# Study Questions: A Nanobody Against a BON Domain-Containing Protein

The target is a BON domain-containing protein from Terriglobales; the binder is a nanobody, numbered sequentially from its first residue.

Target sequence: MAAPDNTKTNQRDRMSSEPTADQQKENKSDRELARQIRRAIVQDKSLSTYAHNVKIIAQGGMVTLKGPVKSDQEKQTIESKAAEVAGSPDKIKSELQVSDKSSNQ

Starting nanobody, the first reference: QVQLQESGGGLVQAGGSLRLSCAASGSTFRIYIMGWYRQAPGKQRELLASIFDDGNTYYADSVKDRFTISRDNAKNTVYLQINSLKPEDTAVYYCNSVLDPRGGTLEAYWGQGTQVTVSS

Predicted structure:
Amino acid sequence: MAAPDNTKTNQRDRMSSEPTADQQKENKSDRELARQIRRAIVQDKSLSTYAHNVKIIAQGGMVTLKGPVKSDQEKQTIESKAAEVAGSPDKIKSELQVSDKSSNQ
Amino acid sequence: QVQLQESGGGLVQAGGSLRLSCAASGSTFRIYIMGWYRQAPGKQRELLASIFDDGNTYYADSVKDRFTISRDNAKNTVYLQINSLKPEDTAVYYCNSVLDPRGGTLEAYWGQGTQVTVSS
Repeated sequence: MAAPDNTKTNQRDRMSSEPTADQQKENKSDRELARQIRRAIVQDKSLSTYAHNVKIIAQGGMVTLKGPVKSDQEKQTIESKAAEVAGSPDKIKSELQVSDKSSNQ
Repeated sequence: QVQLQESGGGLVQAGGSLRLSCAASGSTFRIYIMGWYRQAPGKQRELLASIFDDGNTYYADSVKDRFTISRDNAKNTVYLQINSLKPEDTAVYYCNSVLDPRGGTLEAYWGQGTQVTVSS
């Protein structure tokens, strides 16, 4: 029996597992989001080199920040920058840990 | 495994120039930012210059008229031309590279540093 063109359409299944256009756009946005946050951190003269080691993970528009920072003040600055780039503090998951190895003033 | 190798440091007279190089090697990676930092004895490490994957550059105010960052994409190498050197430029100079090996996760890598000593 000849299989009509309907068979080809149905062979791809109506529930495709391929990334949608929205998923592809979201992935590009995640890379750009992480890049913009890193740029903001690197360009801030008030941040120590601890901040330049922060790991930035962007997935689905959510940002996770990991790593040691020099002070609570530095932690808050990084979190604020990330929130500004991401558009909301609700999108930031901060796992930054204060590691003050320089206690002299 | 990513490795950064700095070179080009040394002893130079005040007013002189040096060109520092940093070559990135290792596994396949996408470089987003390369940068130069320095640390003088008893001081905190400071950013001097960065060059981004779009070609944009950043310079610290203290060096923007004397230092020039550039890159050679074919060699995965970043350069820092340091001119009109002063004794206060004496420091260990470090290369830094920010990579995205898996998409959406940025991590920083550091070289071991190269000494620059400026004599008066």

The structures and outcomes below are all computed: each verdict reports how a structure prediction model sees the interface, not a laboratory measurement.

## Design 1: Phe52→Tyr

Problem: In the starting nanobody, Phe52 sits in CDR2 and packs against the target's Arg39, on a helix. Is Phe52→Tyr likely to be harmful to binding?

Solution: No, likely neutral; the prediction places it about level with the reference. Tyr52 still packs on Arg39. The likely reason is that tyrosine keeps the aromatic ring and adds only a hydroxyl. The reference stays as it was, with Phe52.

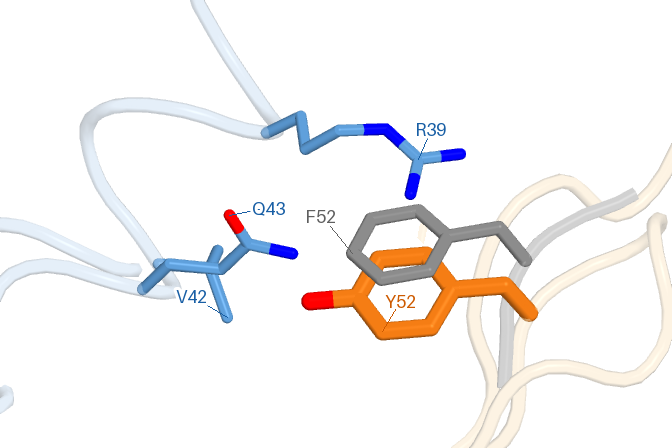
Close-up of Phe52→Tyr, with the old side chain in gray, the new one in orange, and the target's Arg39, Val42 and Gln43 in blue. Only one of the repeated predictions is pictured each time, with dashes for its possible hydrogen bonds; the discussion ignores those that don't recur across predictions.

## Design 2: Tyr32→Val

Problem: Tyr32, in CDR1, packs on the target's helical Arg35. Please excuse the basic question, but what does Tyr32→Val do to affinity for the target?

Solution: It raises it, by a large predicted margin. The smaller Val32 still packs on Arg35, while the backbone hydrogen bond from the binder's Leu106 to the target's Arg38 disappears. The contacts therefore don't account for the gain; one possibility is that a smaller side chain relieves crowding here. Val32 is carried forward into the new reference.

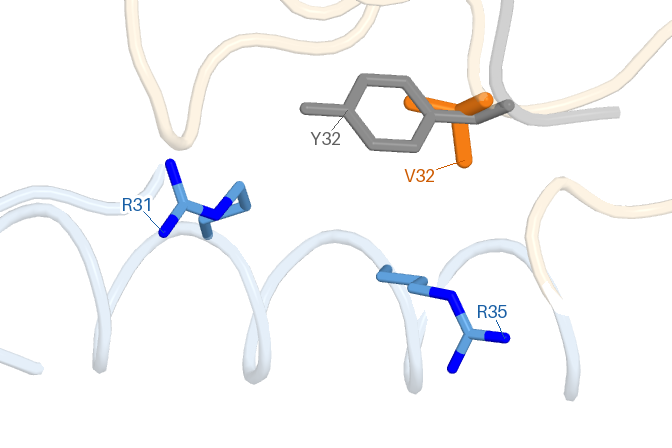
Close-up of Tyr32→Val, with the target's Arg31 and Arg35.

## Design 3: Phe52→Leu

Problem: The reference now has Val32 and still has Phe52, which packs on the target's Arg39. Does Phe52→Leu reduce binding to the target?

Solution: Yes, it is predicted to reduce it, plainly though not drastically. Leu52 actually touches both Arg35 and Arg39, and the binder's Leu47 gains packing on the target's Val42. More contacts do not mean a better prediction here. Losing the flat aromatic ring, which can stack well against arginine, is a likely reason. The reference keeps Phe52.

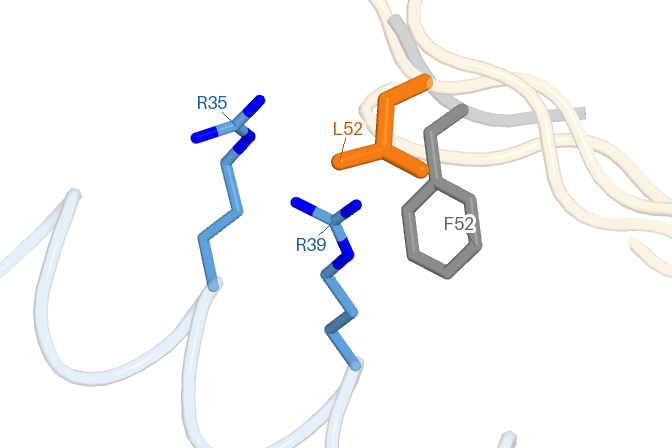
Close-up of Phe52→Leu, with the target's Arg35 and Arg39.

## Design 4: Phe52→Tyr

Problem: The mutation from Design 1 returns, this time alongside Val32. Phe52 again packs on the target's Arg39. Could you give me your best estimate of whether Phe52→Tyr strengthens, weakens or preserves binding to the target?

Solution: Strengthens, by this estimate, and by a large margin. Yet Tyr52 has no steady target contact. Elsewhere, the binder's Leu106 gains packing on Arg35, while Arg30 stops packing on Arg31, Ile33 stops packing on Arg38, and Asp54 loses a salt bridge with Arg35. This tally doesn't explain the improvement. Since the same mutation is predicted neutral beside Tyr32, its effect appears to depend on its neighbors. Tyr52 joins Val32 in the new reference.

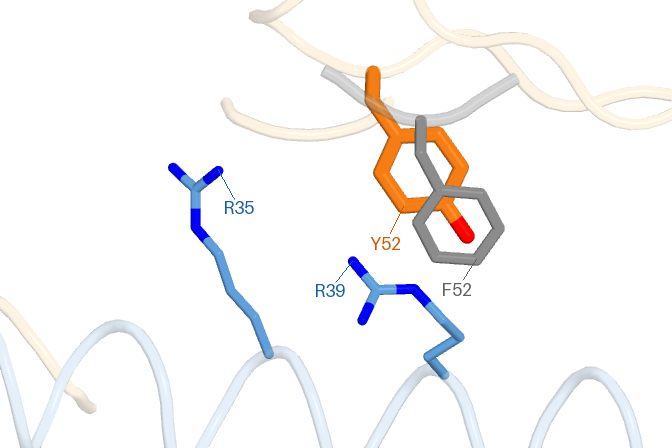
Close-up of Phe52→Tyr in the Val32 background, with the target's Arg35 and Arg39.

## Design 5: Asn56→Asp

Problem: Asn56, in CDR2, makes no steady contact with the target, although Arg39 is nearby. Is Asn56→Asp likely to be harmful to binding?

Solution: Yes, likely harmful, and the predicted drop is large. Asp56 does form a salt bridge with the target's Arg39. Tyr52 also packs on Arg39, and Asp54 pairs with Arg35, but Leu106 no longer packs on Arg35. The new charge pairs may come at the expense of that greasy contact, though this is only a partial explanation. Asn56 stays in the reference.

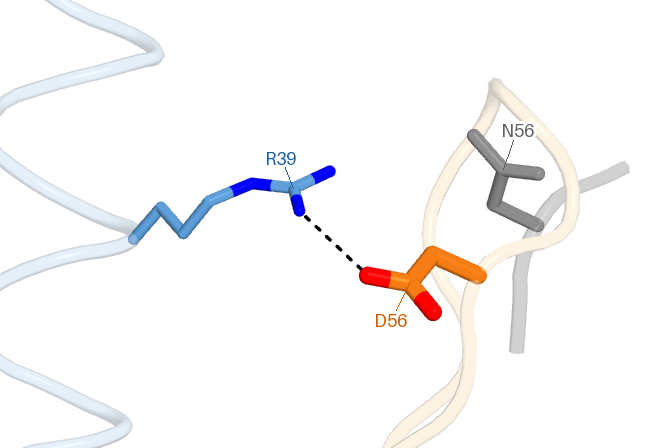
Close-up of Asn56→Asp, with the target's Arg39.

## Design 6: Tyr58→Asp

Problem: Tyr58, at the end of CDR2, has no steady target contact in the current reference. The target's Lys45 lies within reach. Please excuse the basic question, but what does Tyr58→Asp do to affinity for the target?

Solution: It reduces it, by a large predicted margin, even though Asp58 forms a salt bridge with Lys45. The listed contacts don't explain the loss. Perhaps giving up a large aromatic side chain for a small charged one costs more than the new pair returns. The reference retains Tyr58.

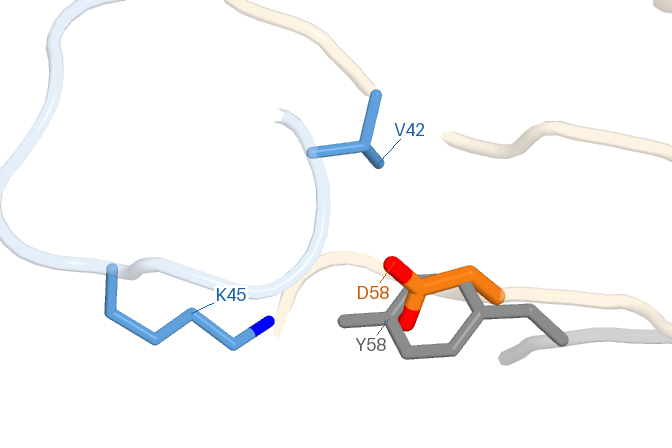
Close-up of Tyr58→Asp, with the target's Val42 and Lys45.

## Design 7: Gly103→Asp

Problem: Gly103, in CDR3, lies lightly against the target's Asp30, Arg31 and Ala58. Does Gly103→Asp reduce binding to the target?

Solution: Yes, it is predicted to reduce it sharply. The model no longer settles on a dependable placement, so no new contacts can be read. Glycine has no side chain, and the likely problem is that anything larger lacks room or restricts the loop. Gly103 stays.

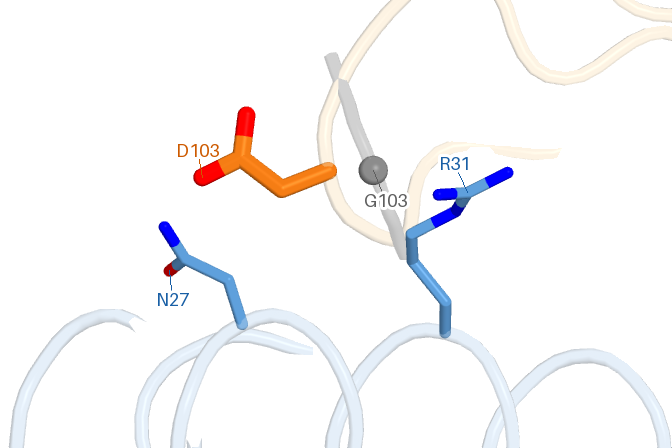
Close-up of Gly103→Asp, with the target's Asn27 and Arg31.

## Design 8: Leu106→Phe

Problem: Leu106, in CDR3, packs on the target's Ala34, Arg35 and Arg38, and its backbone hydrogen-bonds to the backbone of strand residue Ile56. Could you give me your best estimate of whether Leu106→Phe strengthens, weakens or preserves binding to the target?

Solution: Weakens, by this estimate, and heavily. Phe106 keeps all those contacts and adds Arg31; the binder's Ile33 and Tyr52 also gain packing, on Arg38 and Arg39 respectively. The contact list alone would suggest the opposite result. A plausible reason is that the bulkier ring fits this spot less comfortably than leucine. The reference keeps Leu106.

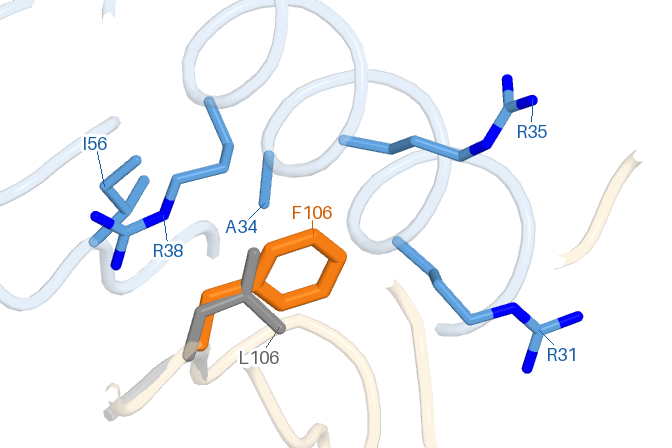
Close-up of Leu106→Phe, with the target's Arg31, Ala34, Arg35, Arg38 and Ile56.

## Design 9: Leu106→Tyr

Problem: The same Leu106, with its packing on Ala34, Arg35 and Arg38 and its backbone bond to Ile56, is now replaced by a different aromatic residue. Is Leu106→Tyr likely to be harmful to binding?

Solution: Yes, likely harmful, with a large predicted loss. No trustworthy pose emerges, so the new contacts are unknown. As with phenylalanine, the ring's extra size is the likely difficulty. Leu106 remains in the reference.

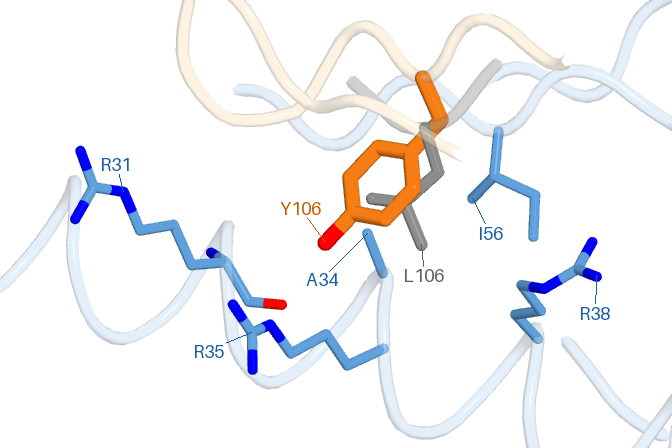
Close-up of Leu106→Tyr, with the variant laid onto the earlier design's pose, beside the target's Arg31, Ala34, Arg35, Arg38 and Ile56.

## Design 10: Asp53→Ser

Problem: Asp53, in CDR2, forms a salt bridge with the target's Arg35. Please excuse the basic question, but what does Asp53→Ser do to affinity for the target?

Solution: It reduces it, by a large predicted margin, and the model loses confidence in where the binder sits. Serine is polar but uncharged, so it cannot replace the salt bridge to Arg35, which is the likely reason. Asp53 stays in the reference.

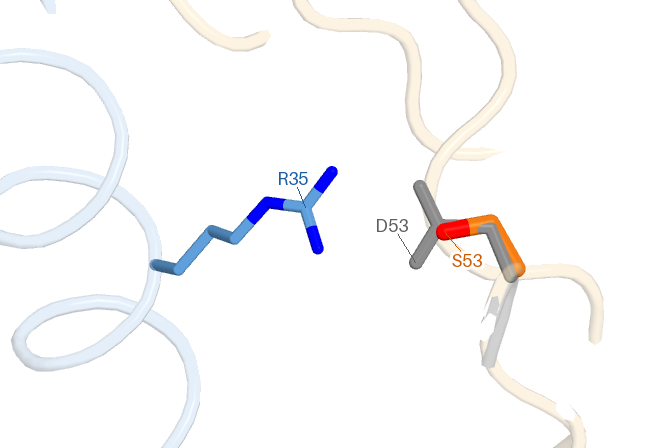
Close-up of Asp53→Ser, with the variant laid onto the earlier design's pose, beside the target's Arg35.

## Design 11: Thr105→Ile

Problem: Thr105, in CDR3, has only light contact with the target strand residues Lys55, Ile56 and Ile57. Does Thr105→Ile reduce binding to the target?

Solution: Yes, the prediction is a large reduction. Ile105 packs on Ile57, a greasy pairing that looks favorable in isolation, so the contacts don't explain the result. The reference retains Thr105.

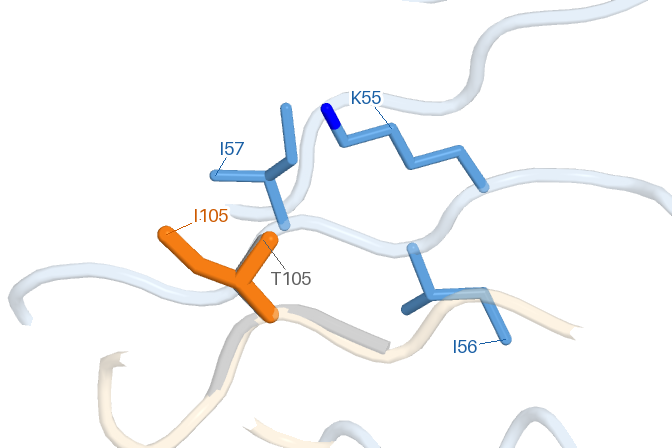
Close-up of Thr105→Ile, with the target's Lys55, Ile56 and Ile57.

## Design 12: Thr105→Asp

Problem: Thr105, still lightly touching Lys55, Ile56 and Ile57, is now exchanged for an acid near the positively charged Lys55. Could you give me your best estimate of whether Thr105→Asp strengthens, weakens or preserves binding to the target?

Solution: Weakens, by this estimate, and by a large margin. Asp105 does form a salt bridge with Lys55, but that fails to rescue the prediction, and the contacts offer no clear cause. Thr105 stays.

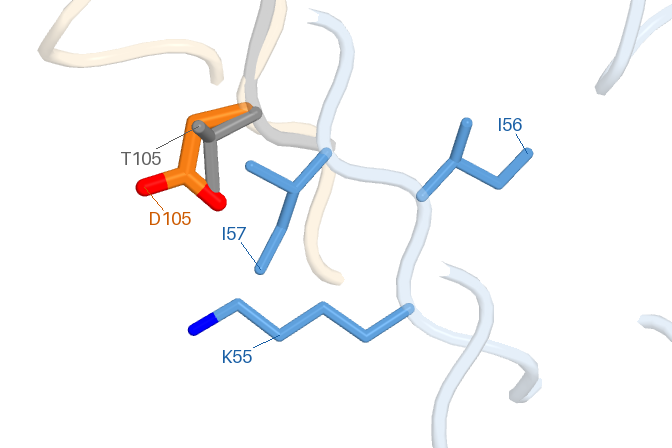
Close-up of Thr105→Asp, with the target's Lys55, Ile56 and Ile57.

## Design 13: Val98→Ile

Problem: Val98, in CDR3, packs on the target's Arg38. Is Val98→Ile likely to be harmful to binding?

Solution: Yes, likely harmful, with a large predicted drop for so small a change. Ile98 still packs on Arg38, but the binder's Leu106 loses its packing on Arg35. The extra carbon may be enough to disturb the neighboring loop. Val98 remains in the reference.

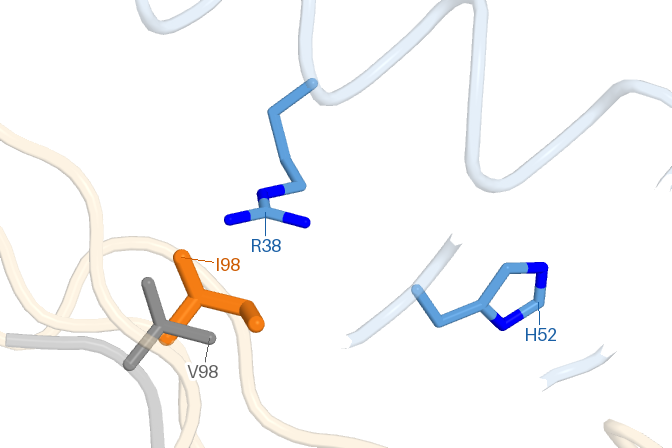
Close-up of Val98→Ile, with the target's Arg38 and His52.

## Design 14: Gly103→Leu

Problem: Gly103, resting lightly near the target's Asp30, Arg31 and Ala58, is this time replaced by a greasy side chain. Please excuse the basic question, but what does Gly103→Leu do to affinity for the target?

Solution: It reduces it, again by a large predicted margin, and again without a reliable pose. Aspartate and leucine differ in charge and polarity but both add a side chain, so bulk or lost loop flexibility is the likelier common cause. Gly103 stays.

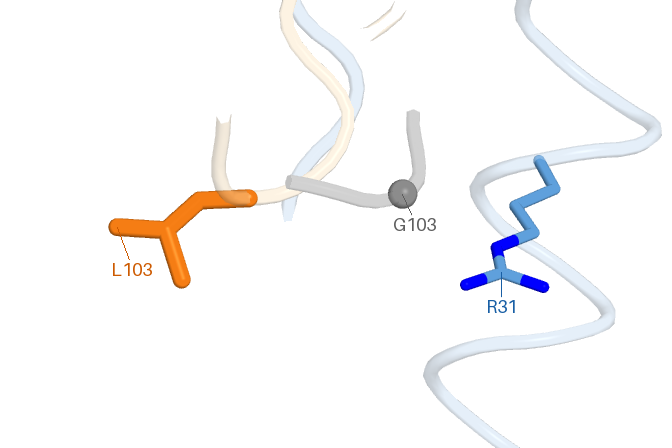
Close-up of Gly103→Leu, with the variant laid onto the earlier design's pose, beside the target's Arg31.

## Design 15: Ile33→Glu

Problem: Ile33, in CDR1, makes only slight contact with the target's Arg38. Does Ile33→Glu reduce binding to the target?

Solution: No, it is predicted to increase it, by a clear margin. Glu33 packs on Arg38 and forms a salt bridge with it. Placing a negative charge opposite a positive one, where a greasy side chain did little, is the likely reason. Glu33 is carried forward, joining Val32 and Tyr52 in the new reference.

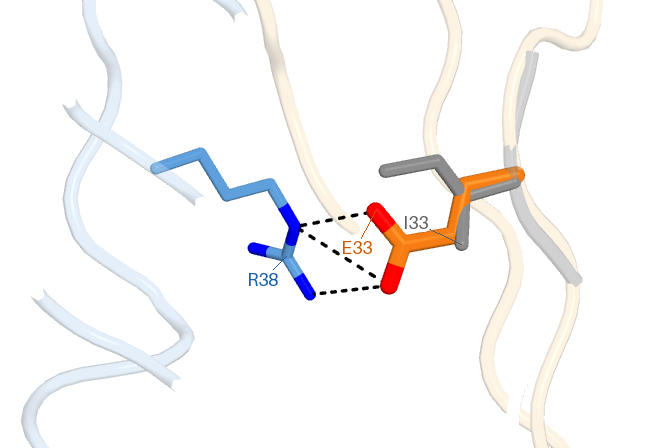
Close-up of Ile33→Glu, with the target's Arg38.

## Design 16: Thr105→Gly

Problem: Thr105, lightly touching Lys55, Ile56 and Ile57, now loses its side chain altogether. Could you give me your best estimate of whether Thr105→Gly strengthens, weakens or preserves binding to the target?

Solution: Weakens, by this estimate, and by a large margin. Gly105 lies lightly against Ile56 and Ile57 only, while the binder's Tyr58 gains packing on Gln43. Greater loop flexibility may contribute, but the contacts don't settle it. The reference keeps Thr105.

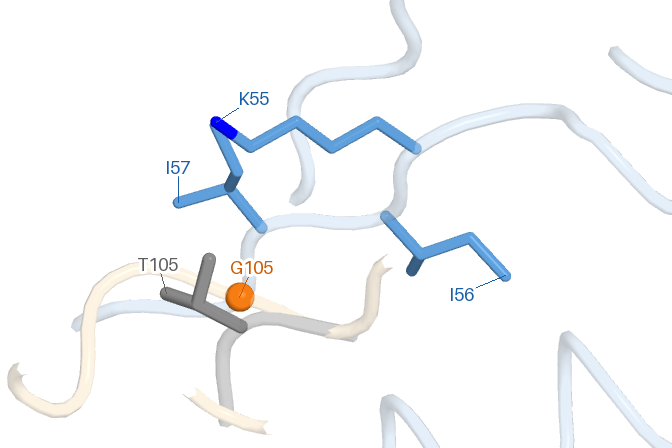
Close-up of Thr105→Gly, with the target's Lys55, Ile56 and Ile57.

## The Best Design

The best design overall carries Tyr32→Val, Phe52→Tyr and Ile33→Glu, and is predicted to be far better than the starting nanobody.

Best nanobody sequence: QVQLQESGGGLVQAGGSLRLSCAASGSTFRIVEMGWYRQAPGKQRELLASIYDDGNTYYADSVKDRFTISRDNAKNTVYLQINSLKPEDTAVYYCNSVLDPRGGTLEAYWGQGTQVTVSS

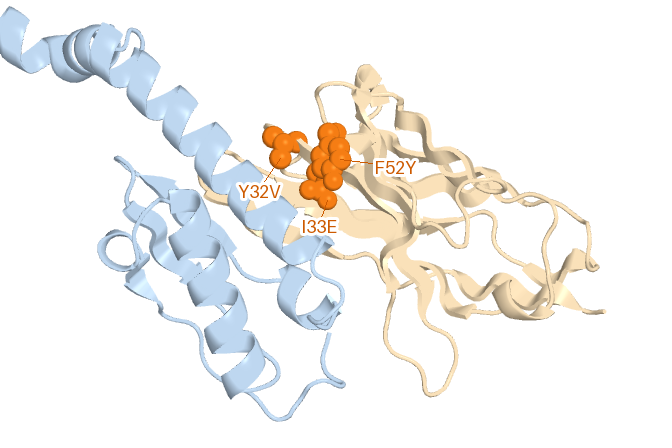
The whole final complex, with the target in pale blue, the binder in pale orange, and the side chains that differ from the start as orange spheres.

## What This Target Wants From a Binder

The predictions favor matching acids to the target's arginine-rich helix, but only at certain positions. Asp53 opposite Arg35 and Glu33 opposite Arg38 are the supported cases. Acids at 56, 58 and 105 also form salt bridges, yet all are predicted to be much worse, so a new charge pair is no guarantee.

In CDR3, the predictions favor leucine at 106, valine at 98, glycine at 103 and threonine at 105. Aromatic rings at 106, even one extra carbon at 98, and either side chain tried at 103 are best avoided. At 105, greasy, acidic and absent side chains all fare badly, for reasons the contacts leave open.

Position 32 favors the small valine over tyrosine. Position 52 favors an aromatic residue over leucine, with tyrosine showing its advantage only once Val32 is present.

Several other contacts persist in the final model but were never varied: Tyr37 with Thr49 and His52, Gly104 with the backbone of Ala58, Glu107 with Lys55, and Trp110 with Asn53. Keeping them is a sensible default, not a tested lesson. Arg30 sits near the target's Arg31, a like-charge pairing that also remains untested.